# A nanobody interface on a Fusobacteriaceae DNA polymerase beta domain

The surface covered by the binder ran along a largely nonpolar helix, through the following loop and onto a strand bordered by acidic side chains. It belonged to a DNA polymerase beta domain protein region from Fusobacteriaceae, and the binder was a 123-residue nanobody (VHH). All structures and binding effects here were model predictions, and experiments might show otherwise.

Target sequence: MINLRKINLLRDKLQILYNAERVYVFGSYAWGEPTEDSDLDILVISNKFKELSLGKRIAKATDILFDLDFPVDLVVETSEEFNLSKNTRGSLESYVDSKGVVLHG

Starting nanobody: QVQLVESGGGLAKPGGSLRLSCVATGTLSRRNFMGWYRQAPGKDRELVAEIVSGRPAKYADSVKGRFTISRDDAKNAVYLQMSDLKSEDTAVYYCNILDFNYPDSGFVMDEYWGQGTRVTVSS

Computed backbone of the complex, before any changes:
């Protein structure tokens, strides 16, 4: 199980890397029942790498994620992308907006 | 070792359509991003479209409304349906996969590129 100290350290590193407007936890750690095998699901709102593909924005965190002793699923979106998508019923962003745990912002 | 094979390029007239296909050999992890890039002569390679399972696709502004990306996870395949083709769409099109592997601890990202398939749009 991932402890709060590790989560807060990760949040701080991601916040610095992405100059993040907001950081959420979502998925089982936010609104479900995480198991030993559950990934920590993180959504970052940031405009820093907006010109890159979604996958390449995440790749910026390779060194941070490589050093963790727990698995993380990272999503990185701009404010505009998040705000547009959260109005779609059933979208990830609508669930994150309503049920996500805010770690920063 | 993953290898990508593109097909479906060729000659089209303005207003025409082509469908590009890319099939990955080997095994991909549960989280990967599939996409298409293009490179016109004398220009840098640019993102055309990208898709990850269960999420809306991302498109370059120049192709929105004309191109559609889709994927078939059972076949490890990604497709680009190109419609209303314009001379500006002339380029070599490259399949790209970013494969995010989460072993017992840590994180590994592998990037794969196809050889490219040529699309020519001319009157």
């Amino acid at each position: 199980m991932i402890n709060l100290r590790k989560i807060n350290l990760l949040r701080d590193k991601l916040q610095i890397l992405y100059n993040a407007e907001r950081v959420y936890v979502f998925g089982s750690y936010a609104w479900g029942e995480p198991t030993e095998d559950s990934d920590l699901d993180i959504l970052v709102i940031s405009n820093k790498f907006k010109e890159l593909s979604l996958g390449k924005r995440i790749a910026k965190a390779t060194d941070i994620l490589f050093d963790l002793d727990f698995p993380v699923d990272l999503v990185v979106e701009t404010s505009e992308e998040f705000n547009l998508s959260k109005n779609t019923r059933g979208s990830l962003e609508s669930y994150v907006d309503s049920k996500g745990v805010v770690l920063h912002g | 070792q993953v290898q990508l094979v593109e097909s479906g390029g060729g000659l089209a007239k303005p207003g025409g359509s082509l469908r590009l296909s890319c099939v990955a050999t080997g095994t991909l992890s549960r989280r990967n991003f599939m996409g298409w890039y293009r490179q016109a002569p004398g220009k840098d390679r640019e993102l055309v479209a990208e898709i990850v399972s269960g999420r809306p696709a991302k498109y370059a502004d120049s192709v929105k409304g004309r191109f559609t990306i889709s994927r078939d996870d059972a076949k490890n395949a990604v497709y680009l349906q190109m419609s209303d083709l314009k001379s500006e769409d002339t380029a070599v099109y490259y399949c790209n996969i970013l494969d995010f592997n989460y072993p017992d601890s840590g994180f590994v990202m592998d990037e794969y590129w196809g050889q490219g398939t040529r699309v020519t749009v001319s009157s």

Residues were numbered sequentially along each chain, without an antibody numbering scheme. Each step made substitutions in the binder and was compared with the working design, the best obtained up to that point.

## The binder loops across the site

Step 1 combined F to H at position 100, G to N at position 106 and F to L at position 107, after which the binder showed a large predicted loss in affinity. In the original CDR3, F100 had rested against target G55 and I58, G106 had formed a backbone hydrogen bond with target L68, and F107 had covered target T62 and L65. The variant could not be placed reliably, so the loss could not be traced to one substitution. It was discarded.

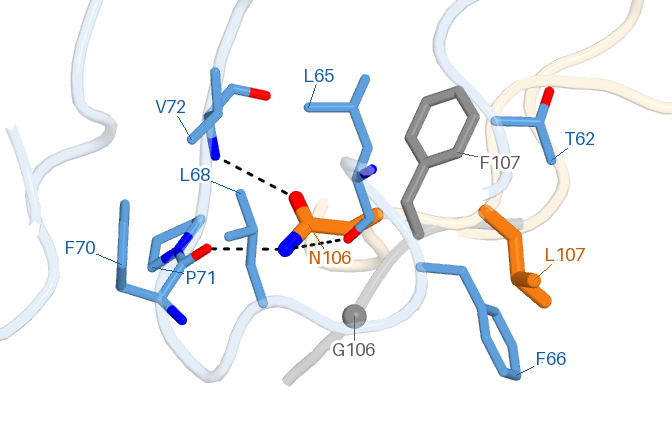
G to N at position 106 and F to L at position 107 near target T62, L65 and L68, with old side chains gray, new ones orange and target residues blue. Here and below, any dashes link polar atoms that lie close in one sampled model; the description keeps to bonds found in a majority of the models.

In step 2, computed affinity following R to Y at position 30, E to Y at position 50 and L to W at position 98 turned out far lower. Binder R30 had formed salt bridges with target D39 and D73, E50 had hydrogen bonded to target S53 and the backbone of L54 and G55, and L98 had lain against target G55 and K56. Lost charge or added aromatic bulk could have been responsible, but no dependable complex emerged. The starting design was retained.

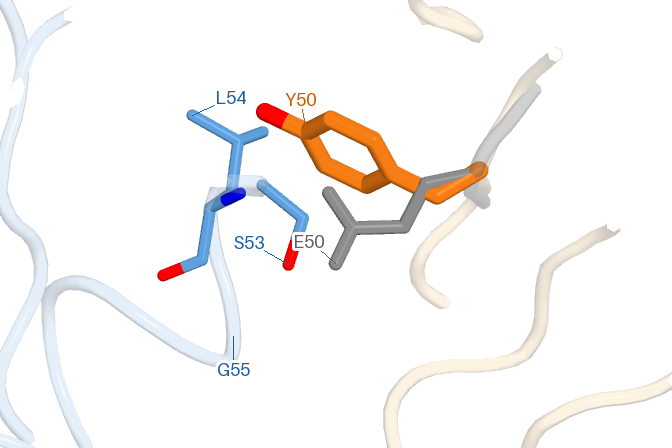
E to Y at position 50 beside target S53, L54 and G55, with the variant overlaid on the earlier pose.

Step 3, F to L at position 107 alone, seemed not to matter for predicted binding. The leucine kept the contact with target L65 and added a backbone hydrogen bond to it, but no longer covered T62. Binder V108 reached target F66 and F100 shifted from target G55 toward A59, while R31 lost its hydrogen bond to the target L74 backbone. These changes may have canceled, and the substitution was not kept.

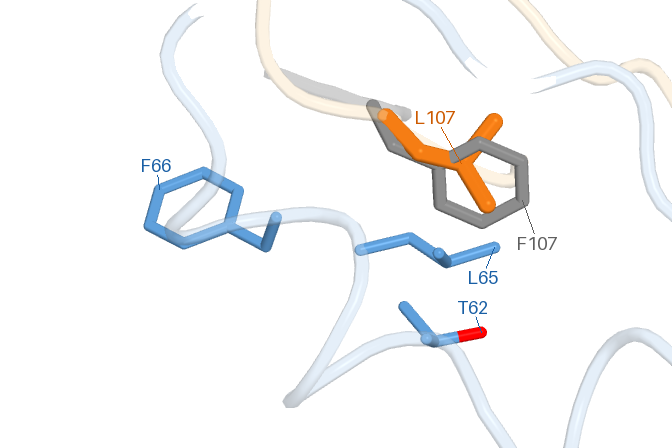
F to L at position 107 near target T62, L65 and F66.

## The target L54 patch and its helix

Step 4 introduced F to Y at position 33, K to L at position 58 and S to G at position 105, and with these in place modelled binding rose. Binder Y33 covered target L54, G55 and I58 as the phenylalanine had, and position 105 still only grazed target L68. Binder K58 had touched target L54 and paired with E81, but had also sat near the positive R57. Leucine kept just the nonpolar contact. Relief of that repulsion may have helped, despite losing the E81 salt bridge and that between binder R30 and target D73, although no substitution was tested alone. This variant became the working design.

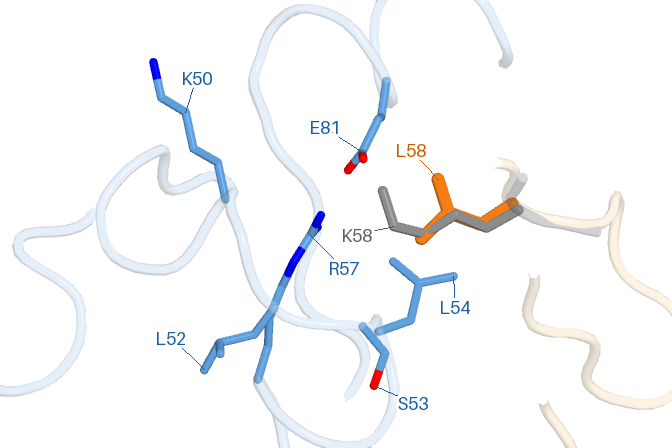
K to L at position 58 near target L54, R57 and E81.

Step 5 repeated F to L at position 107 on this new background, and the predicted interaction benefited. The leucine again gave up target T62 while touching L65 and hydrogen bonding to its backbone. Binder V108 reached target F66, and G106 gained a backbone hydrogen bond with target L68. Unlike in step 3, no contacts were lost elsewhere, which may explain the different result. The substitution was carried forward.

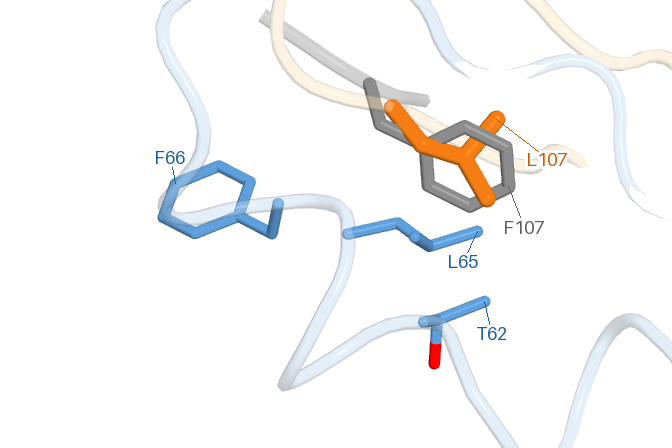
F to L at position 107 beside target T62, L65 and F66.

In simulations of step 6, the variant with Y to H at position 33, L to V at position 98 and Y to V at position 102 bound far less favorably than the working design. Binder Y33 and L98 had flanked target G55, while Y102 had lain against target P71 and V72 and hydrogen bonded to the V72 backbone. All the replacements were smaller and may have left gaps, but the variant's position was too uncertain to tell. It was dropped.

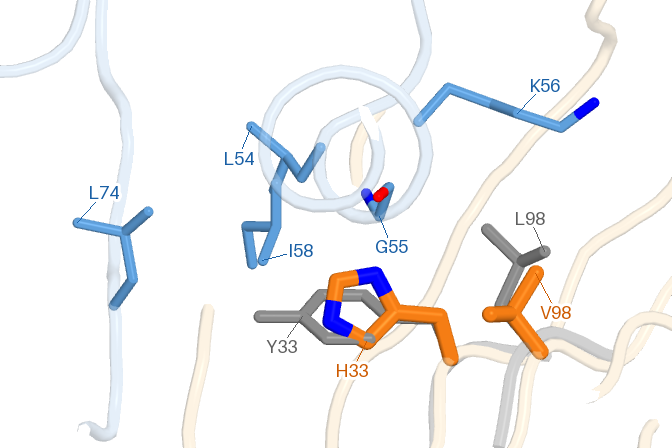
Y to H at position 33 and L to V at position 98 near target L54, G55, K56 and I58, with the variant overlaid on the earlier pose.

After N to R at position 101 and M to V at position 109 in step 7, the binder showed a predicted gain in affinity. Neither residue at position 101 touched the target consistently. Binder M109 had only brushed target A59 and T62, whereas valine settled against A59. A compact branched side chain plausibly suited this part of the helix, though an indirect contribution from the arginine could not be excluded. Both substitutions entered the working design.

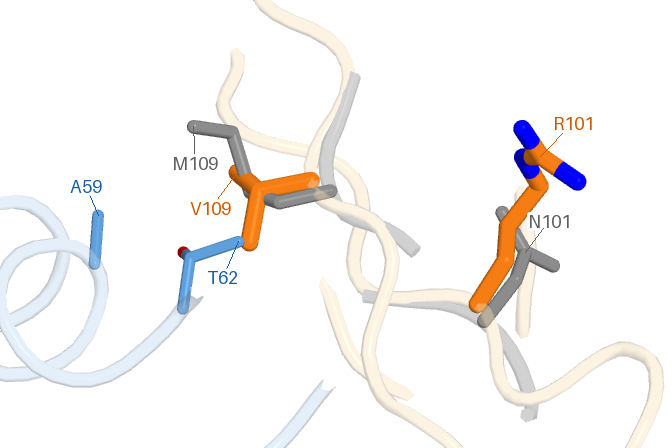
M to V at position 109 and N to R at position 101, shown with target A59 and T62.

## The start of the helix at target S53 to G55

In step 8, computed affinity following E to D at position 50 and L to V at position 58 turned out lower. Binder V58 still touched target L54. The shorter D50 stayed against target S53 and kept the hydrogen bond to the L54 backbone, but lost those to S53 and the G55 backbone. Binder R55 also left target L92. Carboxylates suit the exposed backbone amides at the start of a helix, and aspartate may have lacked the necessary reach. Neither substitution was kept.

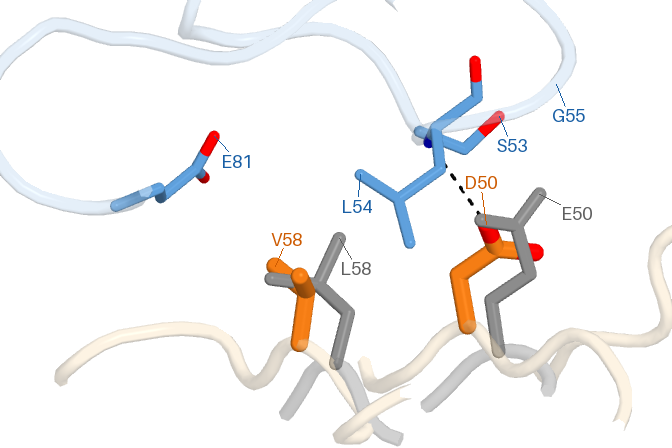
E to D at position 50 and L to V at position 58 near target S53, L54, G55 and E81.

Step 9, Y to N at position 33, seemed to hurt predicted binding severely, and no trustworthy arrangement of the complex was found. The binder's tyrosine had spread over target L54, G55 and I58. Because glycine has no side chain, this patch could receive a flat ring, which a small polar amide probably could not replace. Y33 stayed.

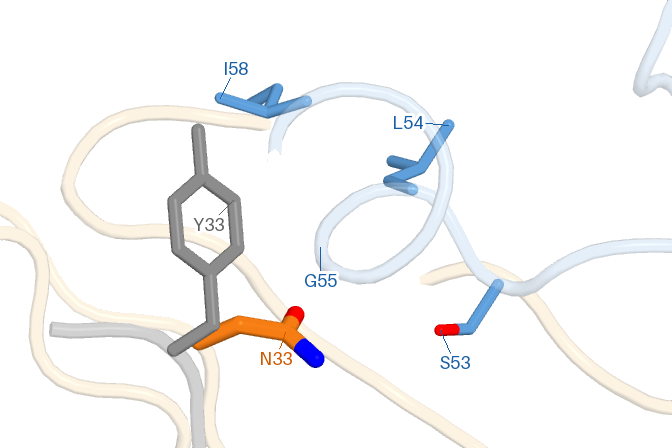
Y to N at position 33 beside target L54, G55 and I58.

With E to S at position 50 in step 10, modelled binding fell sharply, and the binder had no well-defined placement. Serine lacked both the charge and the length with which binder E50 had engaged target S53, L54 and G55. This single substitution supported the inference that those hydrogen bonds anchored the interface, and the glutamate was retained.

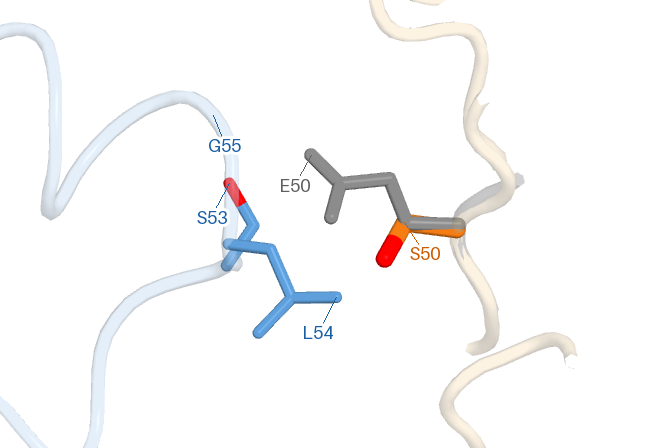
E to S at position 50 near target S53, L54 and G55, with the variant overlaid on the earlier pose.

## The CDR3 turn against target L65 to L68

Step 11 made G to R at position 106, and the predicted interaction suffered greatly. The arginine touched target F66 and hydrogen bonded to its backbone, and binder F100 reached target A59. However, the backbone hydrogen bonds from binder position 106 to target L68 and from L107 to target L65 both disappeared. The new contacts apparently could not compensate for that pairing, and the variant was set aside.

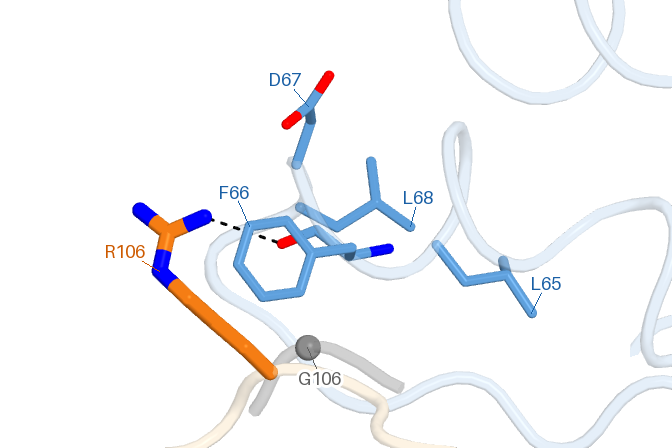
G to R at position 106 beside target L65, F66, D67 and L68.

In simulations of step 12, the variant with G to V at position 106 bound much less favorably than the working design. Valine also met target F66 at the expense of the L68 hydrogen bond. Binder L107 gained target T62, but R31 lost contacts with target D73 and L74, and Y102 left target P71. Such different side chains faring alike suggested that the turn needed glycine's small size or backbone freedom. G106 stayed.

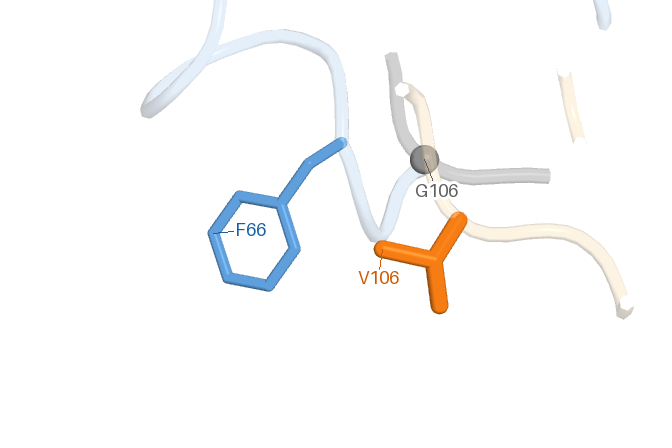
G to V at position 106 beside target F66, with the previous binder overlaid on the new pose.

After L to Q at position 107 in step 13, the binder showed approximate parity in predicted affinity with the working design. Glutamine preserved both the side-chain contact and the backbone hydrogen bond with target L65, and added a hydrogen bond to target T62. That bond may merely have offset the cost of burying a polar group. Leucine was retained.

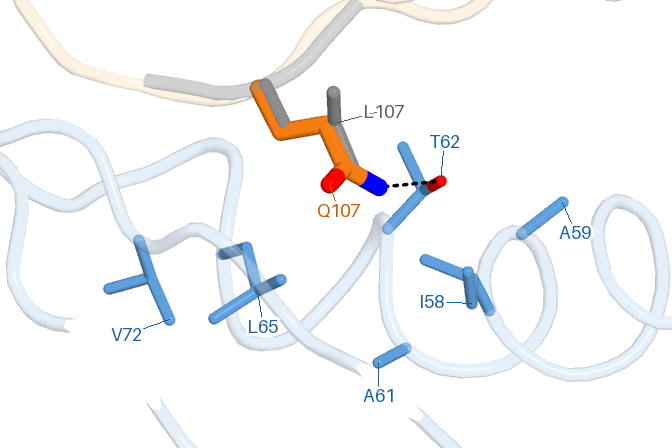
L to Q at position 107 near target I58, T62 and L65.

## Across the helix and the loop at target P71

In step 14, computed affinity following Y to N at position 33, L to Q at position 58 and L to M at position 107 turned out lower. Binder Q58 still touched target L54, and M107 kept the L65 interactions while reaching target I58. Binder N33 contacted only target G55, and the salt bridge from R31 to target D73 and the hydrogen bond from E50 to target S53 were lost. Removal of the ring was the likeliest cause, given step 9, although the contacts did not establish why this loss was milder. The variant was discarded.

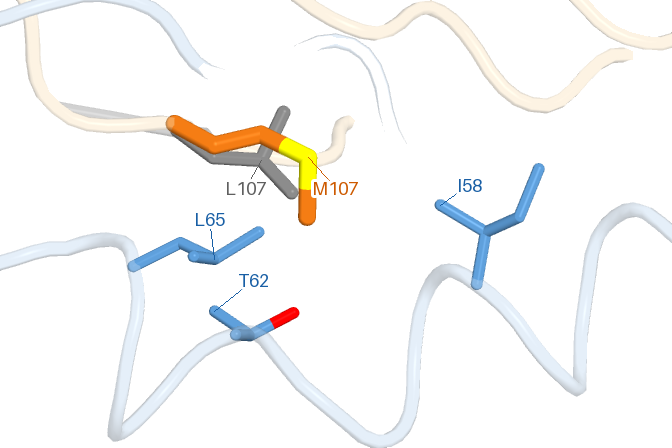
L to M at position 107 near target I58, T62 and L65.

Step 15, comprising Y to F at position 33, Y to N at position 102 and L to F at position 107, seemed to hurt predicted binding. Binder F33 covered the same patch as tyrosine, F107 regained target T62 while holding L65, and F100 reached target A59. Binder N102, however, only skimmed target D39, P71 and V72, without the hydrogen bond to V72. This was the clearest structural loss, but the reversions at positions 33 and 107 could also have contributed. The working design was unchanged.

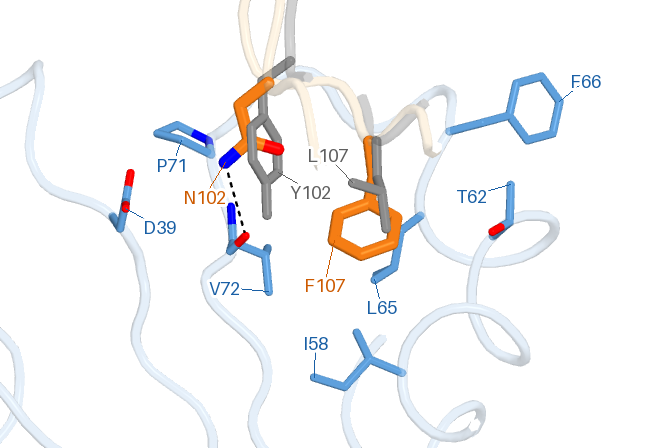
L to F at position 107 and Y to N at position 102 near target T62, L65, P71 and V72.

With G to Y at position 105 and G to F at position 106 in step 16, modelled binding fell steeply. Binder Y105 lay against target D69 and P71, which glycine had scarcely reached, and F106 met target F66 and D67. Although binder F100 gained target A59, Y102 lost P71 and the backbone hydrogen bonds to target L65 and L68 disappeared. The result resembled step 11, so position 106 alone might have accounted for it. Both glycines were kept.

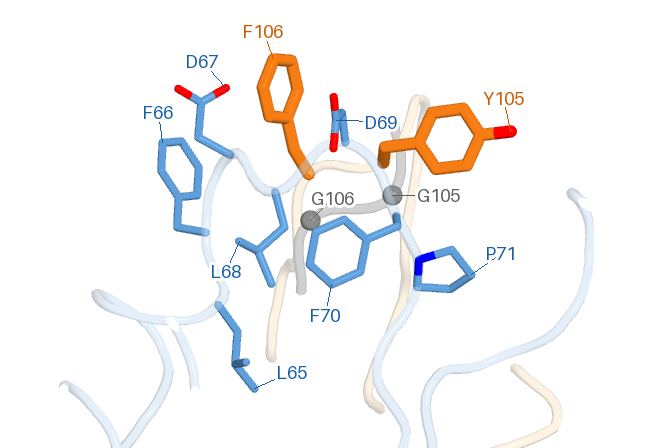
G to Y at position 105 and G to F at position 106 along target L65 to P71.

Step 17 combined Y to K at position 33, L to W at position 98 and G to Y at position 105, and the predicted interaction suffered heavily. The substitutions replaced the ring over target L54 and I58 with a positive charge, and added bulk near target K56 and the loop from L68 to P71. Without a credible model of the complex, their effects could not be separated. None was adopted.

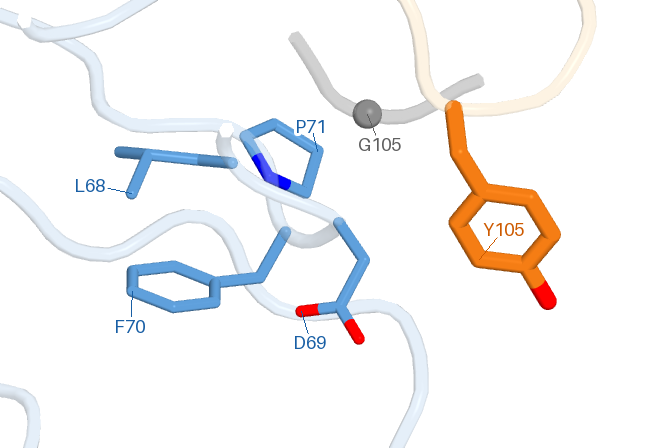
G to Y at position 105 beside target L68, D69, F70 and P71, with the variant overlaid on the earlier pose.

## The complete interface

The best design overall came from step 7. It carried Y33, L58, R101, G105, L107 and V109, had a confidently modelled interface, and was predicted to bind far better than the starting nanobody.

Final nanobody: QVQLVESGGGLAKPGGSLRLSCVATGTLSRRNYMGWYRQAPGKDRELVAEIVSGRPALYADSVKGRFTISRDDAKNAVYLQMSDLKSEDTAVYYCNILDFRYPDGGLVVDEYWGQGTRVTVSS

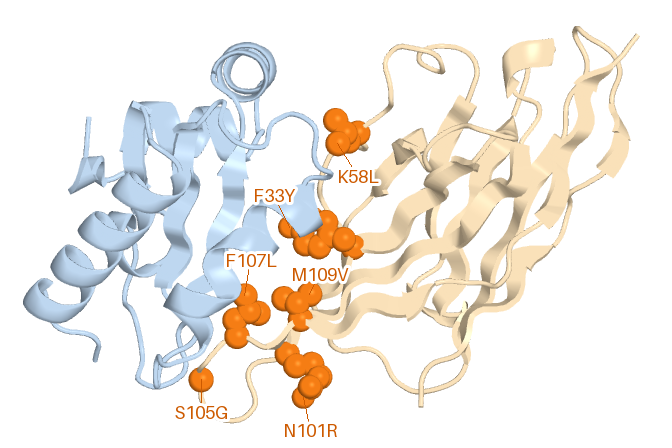
The final complex, with the target pale blue, the binder pale orange and side chains that differ from the start as orange spheres.

The predictions favored a binder with an aromatic ring at position 33 over target L54, G55 and I58, glutamate at position 50 against the start of that helix, and glycine at position 106 for backbone pairing with target L68. Single substitutions supported each of these. Position 107 accepted leucine or glutamine beside target L65. Leucine at position 58, valine at position 109 and tyrosine at position 102 were also favored, against target L54, A59 and P71 respectively, though only on evidence from combined substitutions.

Binder L98 and F100 completed the nonpolar cover of the helix. Around it, binder R31 paired with target D73, R55 with target E77 and E93, and E111 with target K56, although these contacts were never tested individually. The predictions argued against shortening E50, replacing the ring at position 33 with a small polar group, or adding a side chain at position 106, even one that made new contacts.